# Substitutions in a minibinder against a JAB domain-containing protein

The starting design is a three-helix minibinder of 63 residues, modelled with its second helix lying against a JAB domain-containing protein from Pseudomonadota.

Target sequence: MKVEFTQPLRARMRQALAKARRREIGGILMAEQVEAGHFRLADFTIDEVTGSAAHFVRSVEHHHRALDRFYEETASDFVRFNYLGEWHSHPNHLPIPSSTDLASMQDLVEGERDIPFAMLLIVRTAWWRRLLLSATLFQRGAPPEPIEIIDGAKGNQT

Starting design: MSLEAYKRIKAELRRQLEALGVSEADILWYLIGLAIAYALGSSEEEVAEAARIIVRQVKEELQ

Structure prediction before any mutation:
Amino acid sequence: MKVEFTQPLRARMRQALAKARRREIGGILMAEQVEAGHFRLADFTIDEVTGSAAHFVRSVEHHHRALDRFYEETASDFVRFNYLGEWHSHPNHLPIPSSTDLASMQDLVEGERDIPFAMLLIVRTAWWRRLLLSATLFQRGAPPEPIEIIDGAKGNQT
Amino acid sequence: MSLEAYKRIKAELRRQLEALGVSEADILWYLIGLAIAYALGSSEEEVAEAARIIVRQVKEELQ
């Protein structure tokens, strides 16, 4: 599985992290399946609630409205466009899943909402205006696995 | 809607997608759409309609 995280979307996330400073923020991820096993992040939400990762299962009205709008804009074409998972920041830690993050995501895919897989993206700002990140796939009945994140940049890397 | 009604619609959708030759990976991706609709408190009719849209879109892509 690989997920494209484009520079415009990275820039928007960096701006949100800068505004939040030391606060943990997060939200949900919405994506397009470009082809089998290849996804492109299309949008994300931002929840500035202190002290917890924003998860779909927490039913914050803000995220529900954003999902409804995304589905309306994509004409409910779940073949191509859908919820992909969740993201949050570790402003004061390494951008890797904590034991709490692992448990929360396992509950999501094994539990009550019947979501068979989801991604967790964890981010932190870096000194050179870059994102340090990790991405993990959680699947029902399987151990977590790393996801390859690509920037989707056209062949302009020097 | 009830969990039992949701499970019935989900099982029927999976059966239809398997009959169309859809891969397990793609079936799981489409089922997320159904799971989200259920989690947002959609009615049985709304979830059933979402399942019909998925099947229609799959059939259109097979043409």

On binder helix 2, Trp29 settles among target residues including Phe39, Phe81, Asn82 and Phe117, while Leu28, Ile32 and Ile36 extend the nonpolar face. Helix 1 makes polar contacts with target Asp114, and helix 3 rests on the target loop containing Phe78 and Val79.

All structures and effects described here come from computation, not from experiment. Each design is built from and compared with the best so far, called the reference. Substitutions always refer to the binder.

## 1. Lys10Tyr

Binder Lys10, in helix 1, forms a salt bridge with target Asp114 but also lies near the positively charged target Arg140. The design underperforms the starting reference in silico and cannot be placed reliably on the target. Losing the salt bridge probably outweighs any relief from repulsion.

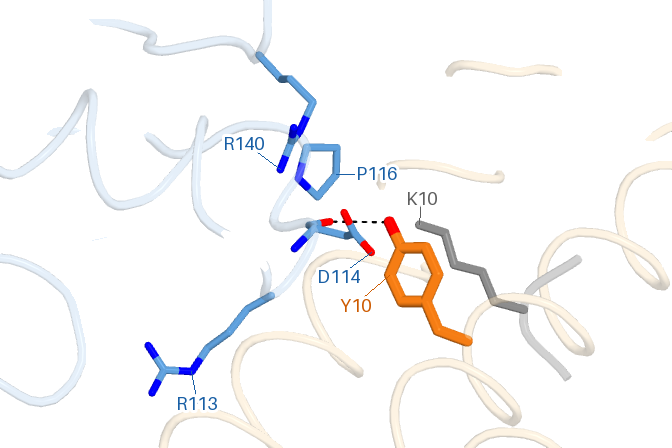
Lys10Tyr, with the old side chain in gray, the new one in orange, and target Arg113, Asp114, Pro116 and Arg140 in blue. Dashes in these pictures mark polar contacts in a single prediction; only those that persist from model to model count as bonds in the text.

## 2. Leu34Phe/Leu40Val/Ala50Leu

Binder Leu34 and Ala50 only graze target Phe78, while Leu40 rests against target His64. This combination underperforms in silico, leaving its position uncertain. Crowding near Phe78 or a shorter reach toward His64 could be responsible.

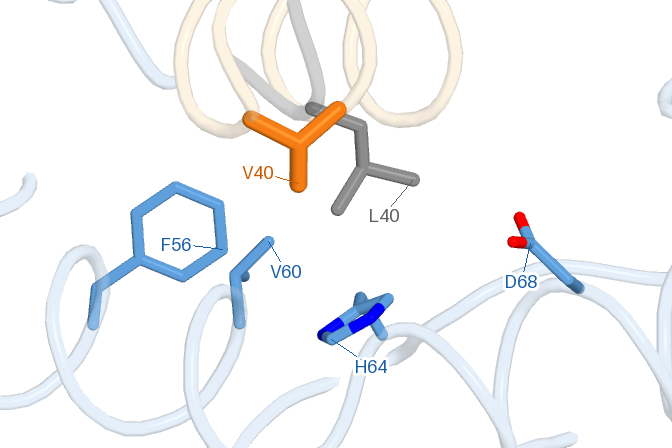
Leu40Val beside target Phe56, Val60, His64 and Asp68.

## 3. Leu28Glu/Ala39Pro/Ala48Leu

Binder Leu28 covers target Pro116 and Phe117, Ala39 meets target Phe56, and Ala48 has no steady partner. In silico, the design underperforms by a wide margin. No dependable arrangement emerges, plausibly because glutamate brings charge to a nonpolar patch and proline disturbs helix 2.

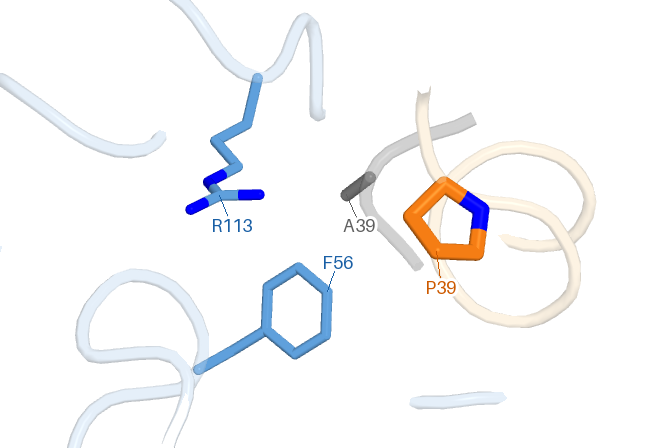
Ala39Pro, superimposed on the reference, with target Phe56 and Arg113.

## 4. Tyr6Phe/Ala39Pro

Binder Tyr6 hydrogen-bonds to target Asp114, and Ala39 touches target Phe56. The pair greatly underperforms in silico, and its contacts cannot be assigned. Phenylalanine lacks tyrosine's hydroxyl, and proline lacks the backbone NH that helps hold a helix together, so either may contribute.

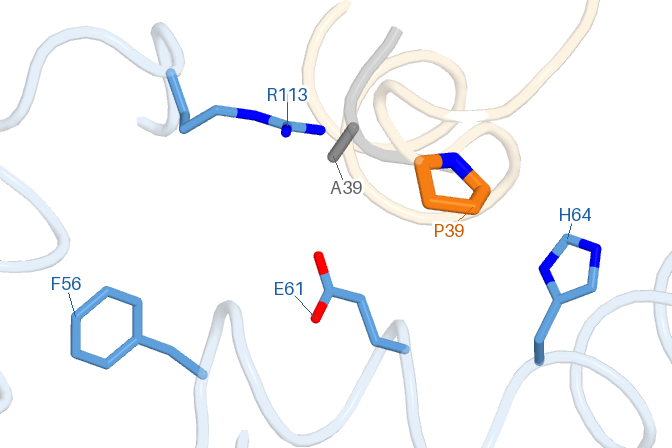
Ala39Pro near target Phe56, Glu61, His64 and Arg113.

## 5. Tyr30Arg

In binder helix 2, Tyr30 leans on target Val79. With arginine there, the design severely underperforms in silico and finds no clear seat. A flexible, charged side chain is probably a poor replacement for a ring against valine.

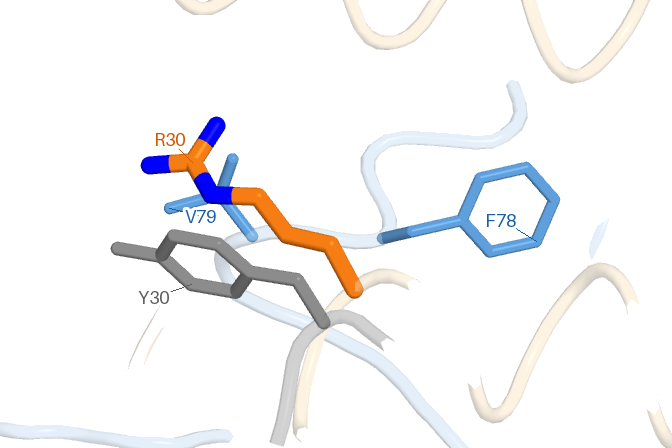
Tyr30Arg beside target Phe78 and Val79.

## 6. Ile36Val/Glu61Arg

Binder Ile36 sits among target Phe56, Tyr71 and Tyr83, while Glu61, in helix 3, brushes target Val79. The design outperforms in silico and becomes the reference.

Val36 keeps both tyrosine contacts, and Arg61 lies against Val79. Binder Ile53 now meets target Phe78 and Gln57 hydrogen-bonds to the backbone of target Ser76, although binder Trp29 loses some hydrogen bonding. Closer seating of helix 3 may explain the gain, but neither substitution can be credited alone.

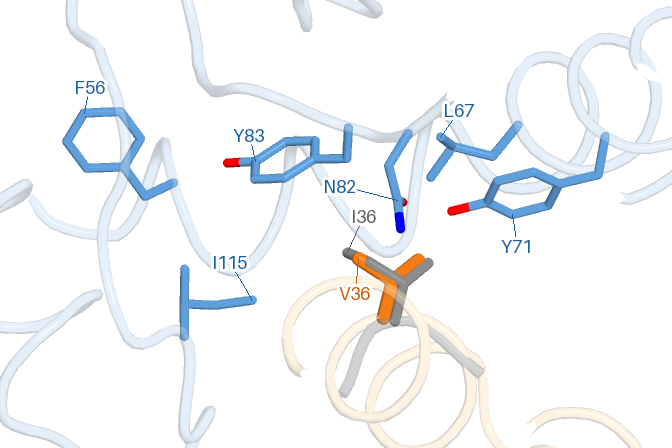
Ile36Val among target Phe56, Tyr71, Tyr83 and Ile115.

## 7. Tyr6Gly

Binder Tyr6 now both touches and hydrogen-bonds to target Asp114. Removing its side chain yields a design that underperforms in silico. Gly6 makes no lasting contact, and new hydrogen bonds from binder Lys10 to the target backbone apparently fail to compensate. Glycine may also loosen helix 1.

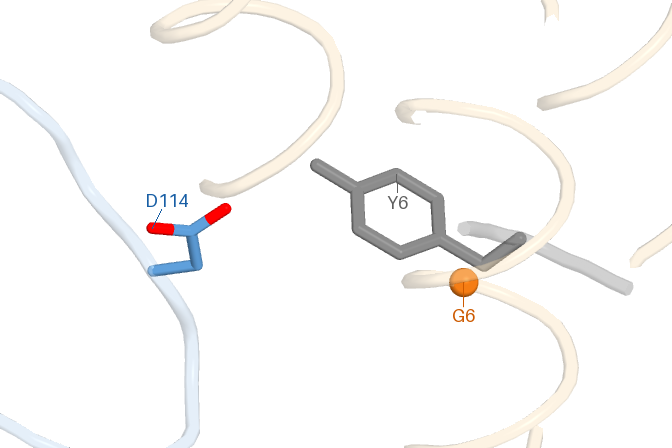
Tyr6Gly opposite target Asp114.

## 8. Trp29Glu/Ala39Ile

Binder Trp29 nestles among target Gln33, Phe39, Phe81, Asn82 and Phe117, whereas Ala39 now just skims target Glu61. The result underperforms heavily in silico, with no trustworthy placement. A carboxylate in an aromatic pocket is the likelier cause, though Ile39 may contribute.

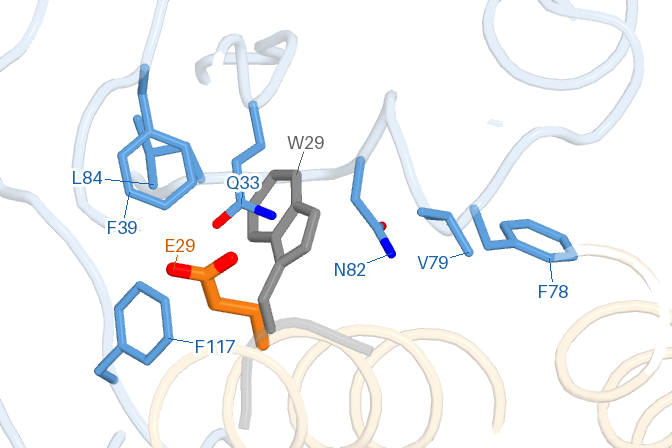
Trp29Glu, superimposed on the reference, with target Gln33, Phe39, Asn82 and Phe117.

## 9. Leu28Ile/Ile54Thr/Val58Ile

Binder Leu28 contacts target Pro116 and Phe117, Ile54 meets target Phe78, and Val58 grazes target Val79. Together the substitutions underperform in silico. Ile28 keeps the same partners and Ile58 reaches Val79, but Thr54 makes only glancing contact and binder Ile53 leaves Phe78. Poorer coverage of that ring may be the cost, even though binder Ala50 now touches it.

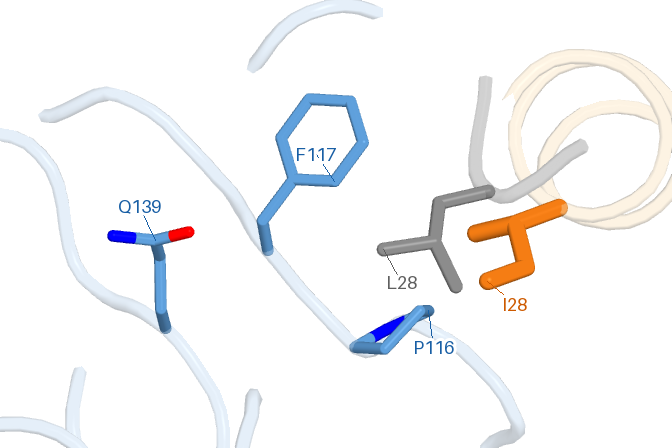
Leu28Ile beside target Pro116, Phe117 and Gln139.

## 10. Trp29Tyr

Besides filling its pocket, binder Trp29 hydrogen-bonds to the backbone of target Val79. The tyrosine design underperforms sharply in silico and has no well-defined position. Aromatic character alone seems insufficient: the smaller ring probably cannot reproduce the shape and hydrogen-bond geometry of tryptophan's indole.

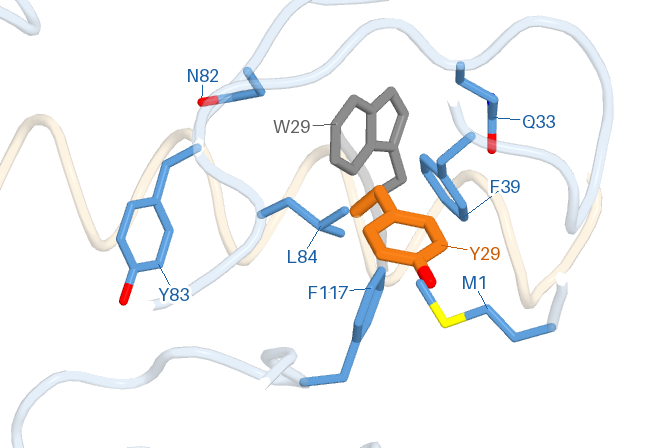
Trp29Tyr, superimposed on the reference, with target Gln33, Phe39, Asn82 and Phe117.

## 11. Ile54Met/Val58Ile/Arg61Gln

Along binder helix 3, Ile54 touches target Phe78, while Arg61 and, faintly, Val58 touch target Val79. In silico, this design underperforms the reference by far. Its placement is too uncertain for contacts to explain the loss.

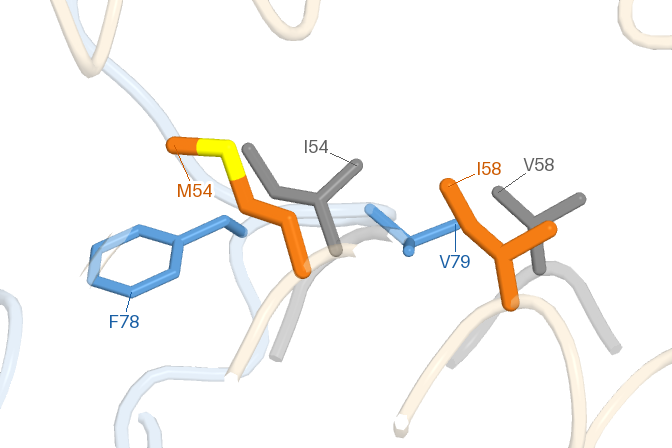
Ile54Met and Val58Ile facing target Phe78 and Val79.

## 12. Tyr30Gln/Ala39Trp

Binder Tyr30 rests on target Val79, and Ala39 scarcely reaches target Glu61. The design underperforms in silico, although Gln30 hydrogen-bonds to the backbone of target Phe78 and Trp39 lies against target Arg113. These contacts may not repay the loss of the ring on Val79, a reading consistent with design 5.

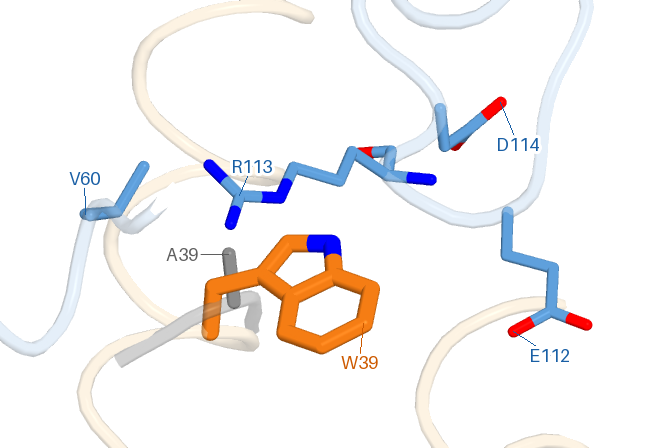
Ala39Trp near target Val60, Glu112, Arg113 and Asp114.

## 13. Leu40Lys

Binder Leu40, late in helix 2, contacts target Val60, His64 and Leu67. Lysine outperforms it in silico and is carried forward. Lys40 stays against His64 and adds a salt bridge to target Asp68. Its hydrocarbon stem likely preserves some packing while its charged tip reaches a partner that neither leucine nor valine can pair with.

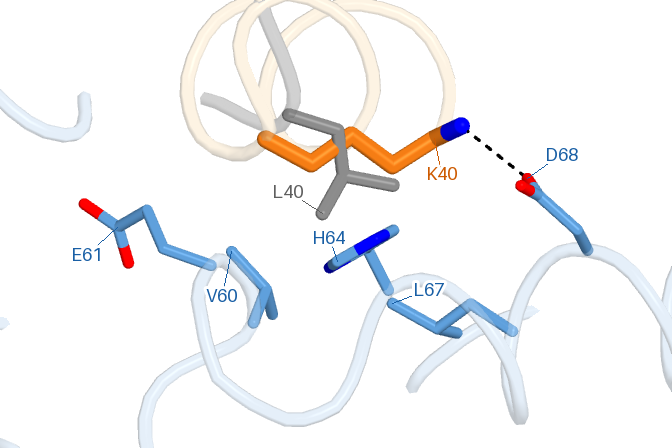
Leu40Lys with target Val60, His64, Leu67 and Asp68.

## 14. Trp29Tyr/Tyr30Trp/Val58Phe

Binder Trp29 occupies the aromatic pocket, Tyr30 covers target Val79, and Val58 lightly touches the same valine. The design greatly underperforms the new reference in silico, without a settled orientation. Given design 10, Trp29Tyr could account for this alone, so little can be inferred about the other substitutions.

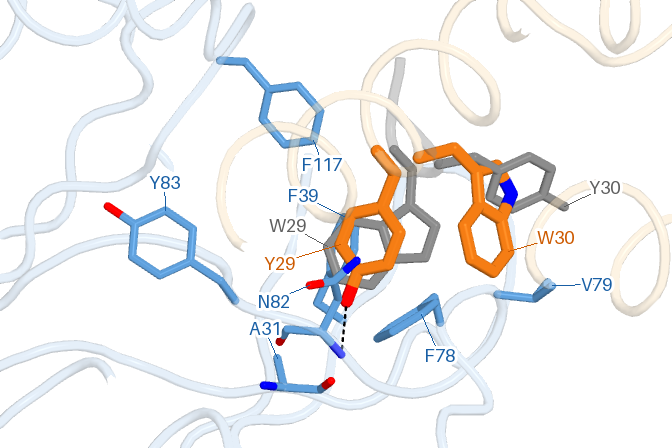
Trp29Tyr and Tyr30Trp among target Phe39, Phe78, Val79 and Phe117.

## 15. Trp29Tyr

In the reference carrying Lys40, binder Trp29 retains its pocket and its hydrogen bond to target Val79. Tyrosine again underperforms drastically in silico, and no reliable complex forms in the model. The salt bridge farther along the helix apparently cannot offset losing the indole.

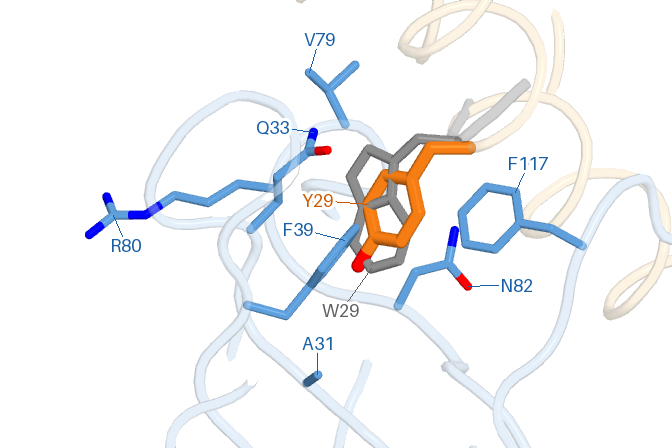
Trp29Tyr with target Gln33, Phe39, Val79, Asn82 and Phe117.

## 16. Ala39Asn

Binder Ala39 makes only marginal contact with target Val60 and Glu61. The asparagine design outperforms in silico and takes over as the reference. Asn39 fits against target Phe56 and Arg113 and hydrogen-bonds to the Arg113 backbone. A compact amide seems to make use of a polar partner unavailable to alanine, outweighing the packing lost between binder Lys10 and target Asp114.

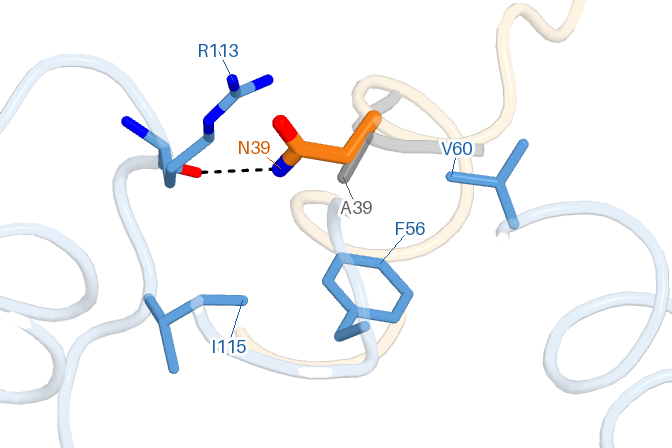
Ala39Asn among target Phe56, Val60, Arg113 and Ile115.

## 17. Asn39Pro

Binder Asn39 links helix 2 to target Phe56 and Arg113. With proline in its place, the design underperforms by a large margin in silico. Pro39 touches target His64 instead, and binder Trp29 loses contact with target Phe81. The missing amide and a distorted helix are likely causes, and distortion would also fit designs 3 and 4.

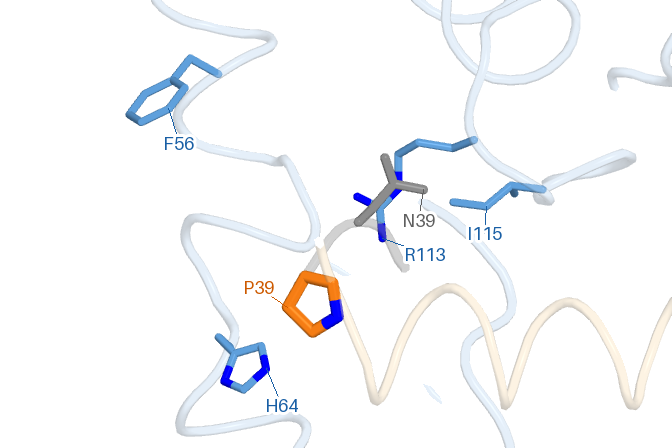
Asn39Pro with target Phe56, His64, Arg113 and Ile115.

## 18. Leu3Arg/Ala25Glu/Gly33Leu

Binder Leu3 and Ala25 have no consistent target partners, and Gly33 only brushes target Asn82. In silico, the combination outperforms the reference, and all three substitutions are kept.

Arg3 lies against target Glu112 and hydrogen-bonds to its backbone, while Glu25 grazes target Ala36 and Gly37. Leu33 meets target Tyr71 and Phe78, as binder Ile54 leaves Phe78. Added nonpolar packing, a steadier helix without glycine and the new anchor on helix 1 could each help, but their shares cannot be separated.

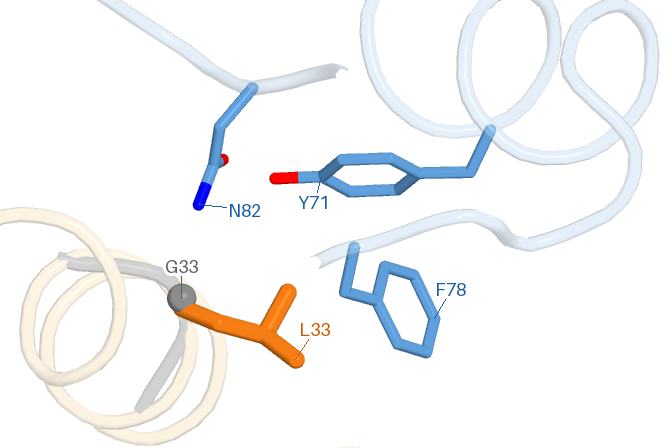
Gly33Leu beside target Tyr71, Phe78 and Asn82.

## The best design and what the target favors

Design 18 is the best overall. It carries Leu3Arg/Ala25Glu/Gly33Leu/Ile36Val/Ala39Asn/Leu40Lys/Glu61Arg, far outperforms the starting design in silico, and has a confidently predicted interface.

Final sequence: MSREAYKRIKAELRRQLEALGVSEEDILWYLILLAVAYNKGSSEEEVAEAARIIVRQVKERLQ

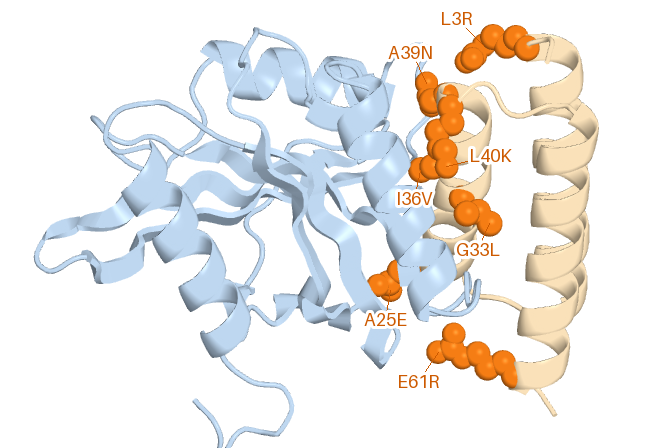
The whole final complex, with the target in pale blue, the binder in pale orange and side chains that differ from the start as orange spheres.

The predictions favor a nonpolar face on binder helix 2, anchored by tryptophan at position 29 among target Phe39, Phe81 and Phe117. Aliphatic side chains at binder positions 28, 32, 33 and 36 cover neighboring target rings. The target's Phe78–Val79 loop is met by an aromatic ring at binder position 30 and by Ile53, Gln57 and Arg61 from helix 3, with the glutamine hydrogen-bonding to the loop's backbone.

Around this core, the predictions favor polar side chains with specific partners: binder Tyr6 and Lys10 for target Asp114, Asn39 for target Arg113, and Lys40 for target Asp68. Binder Arg3 may add to these through target Glu112.

They disfavor replacing binder Trp29, even with tyrosine, placing proline at position 39 or arginine at position 30, and removing either side chain that engages target Asp114.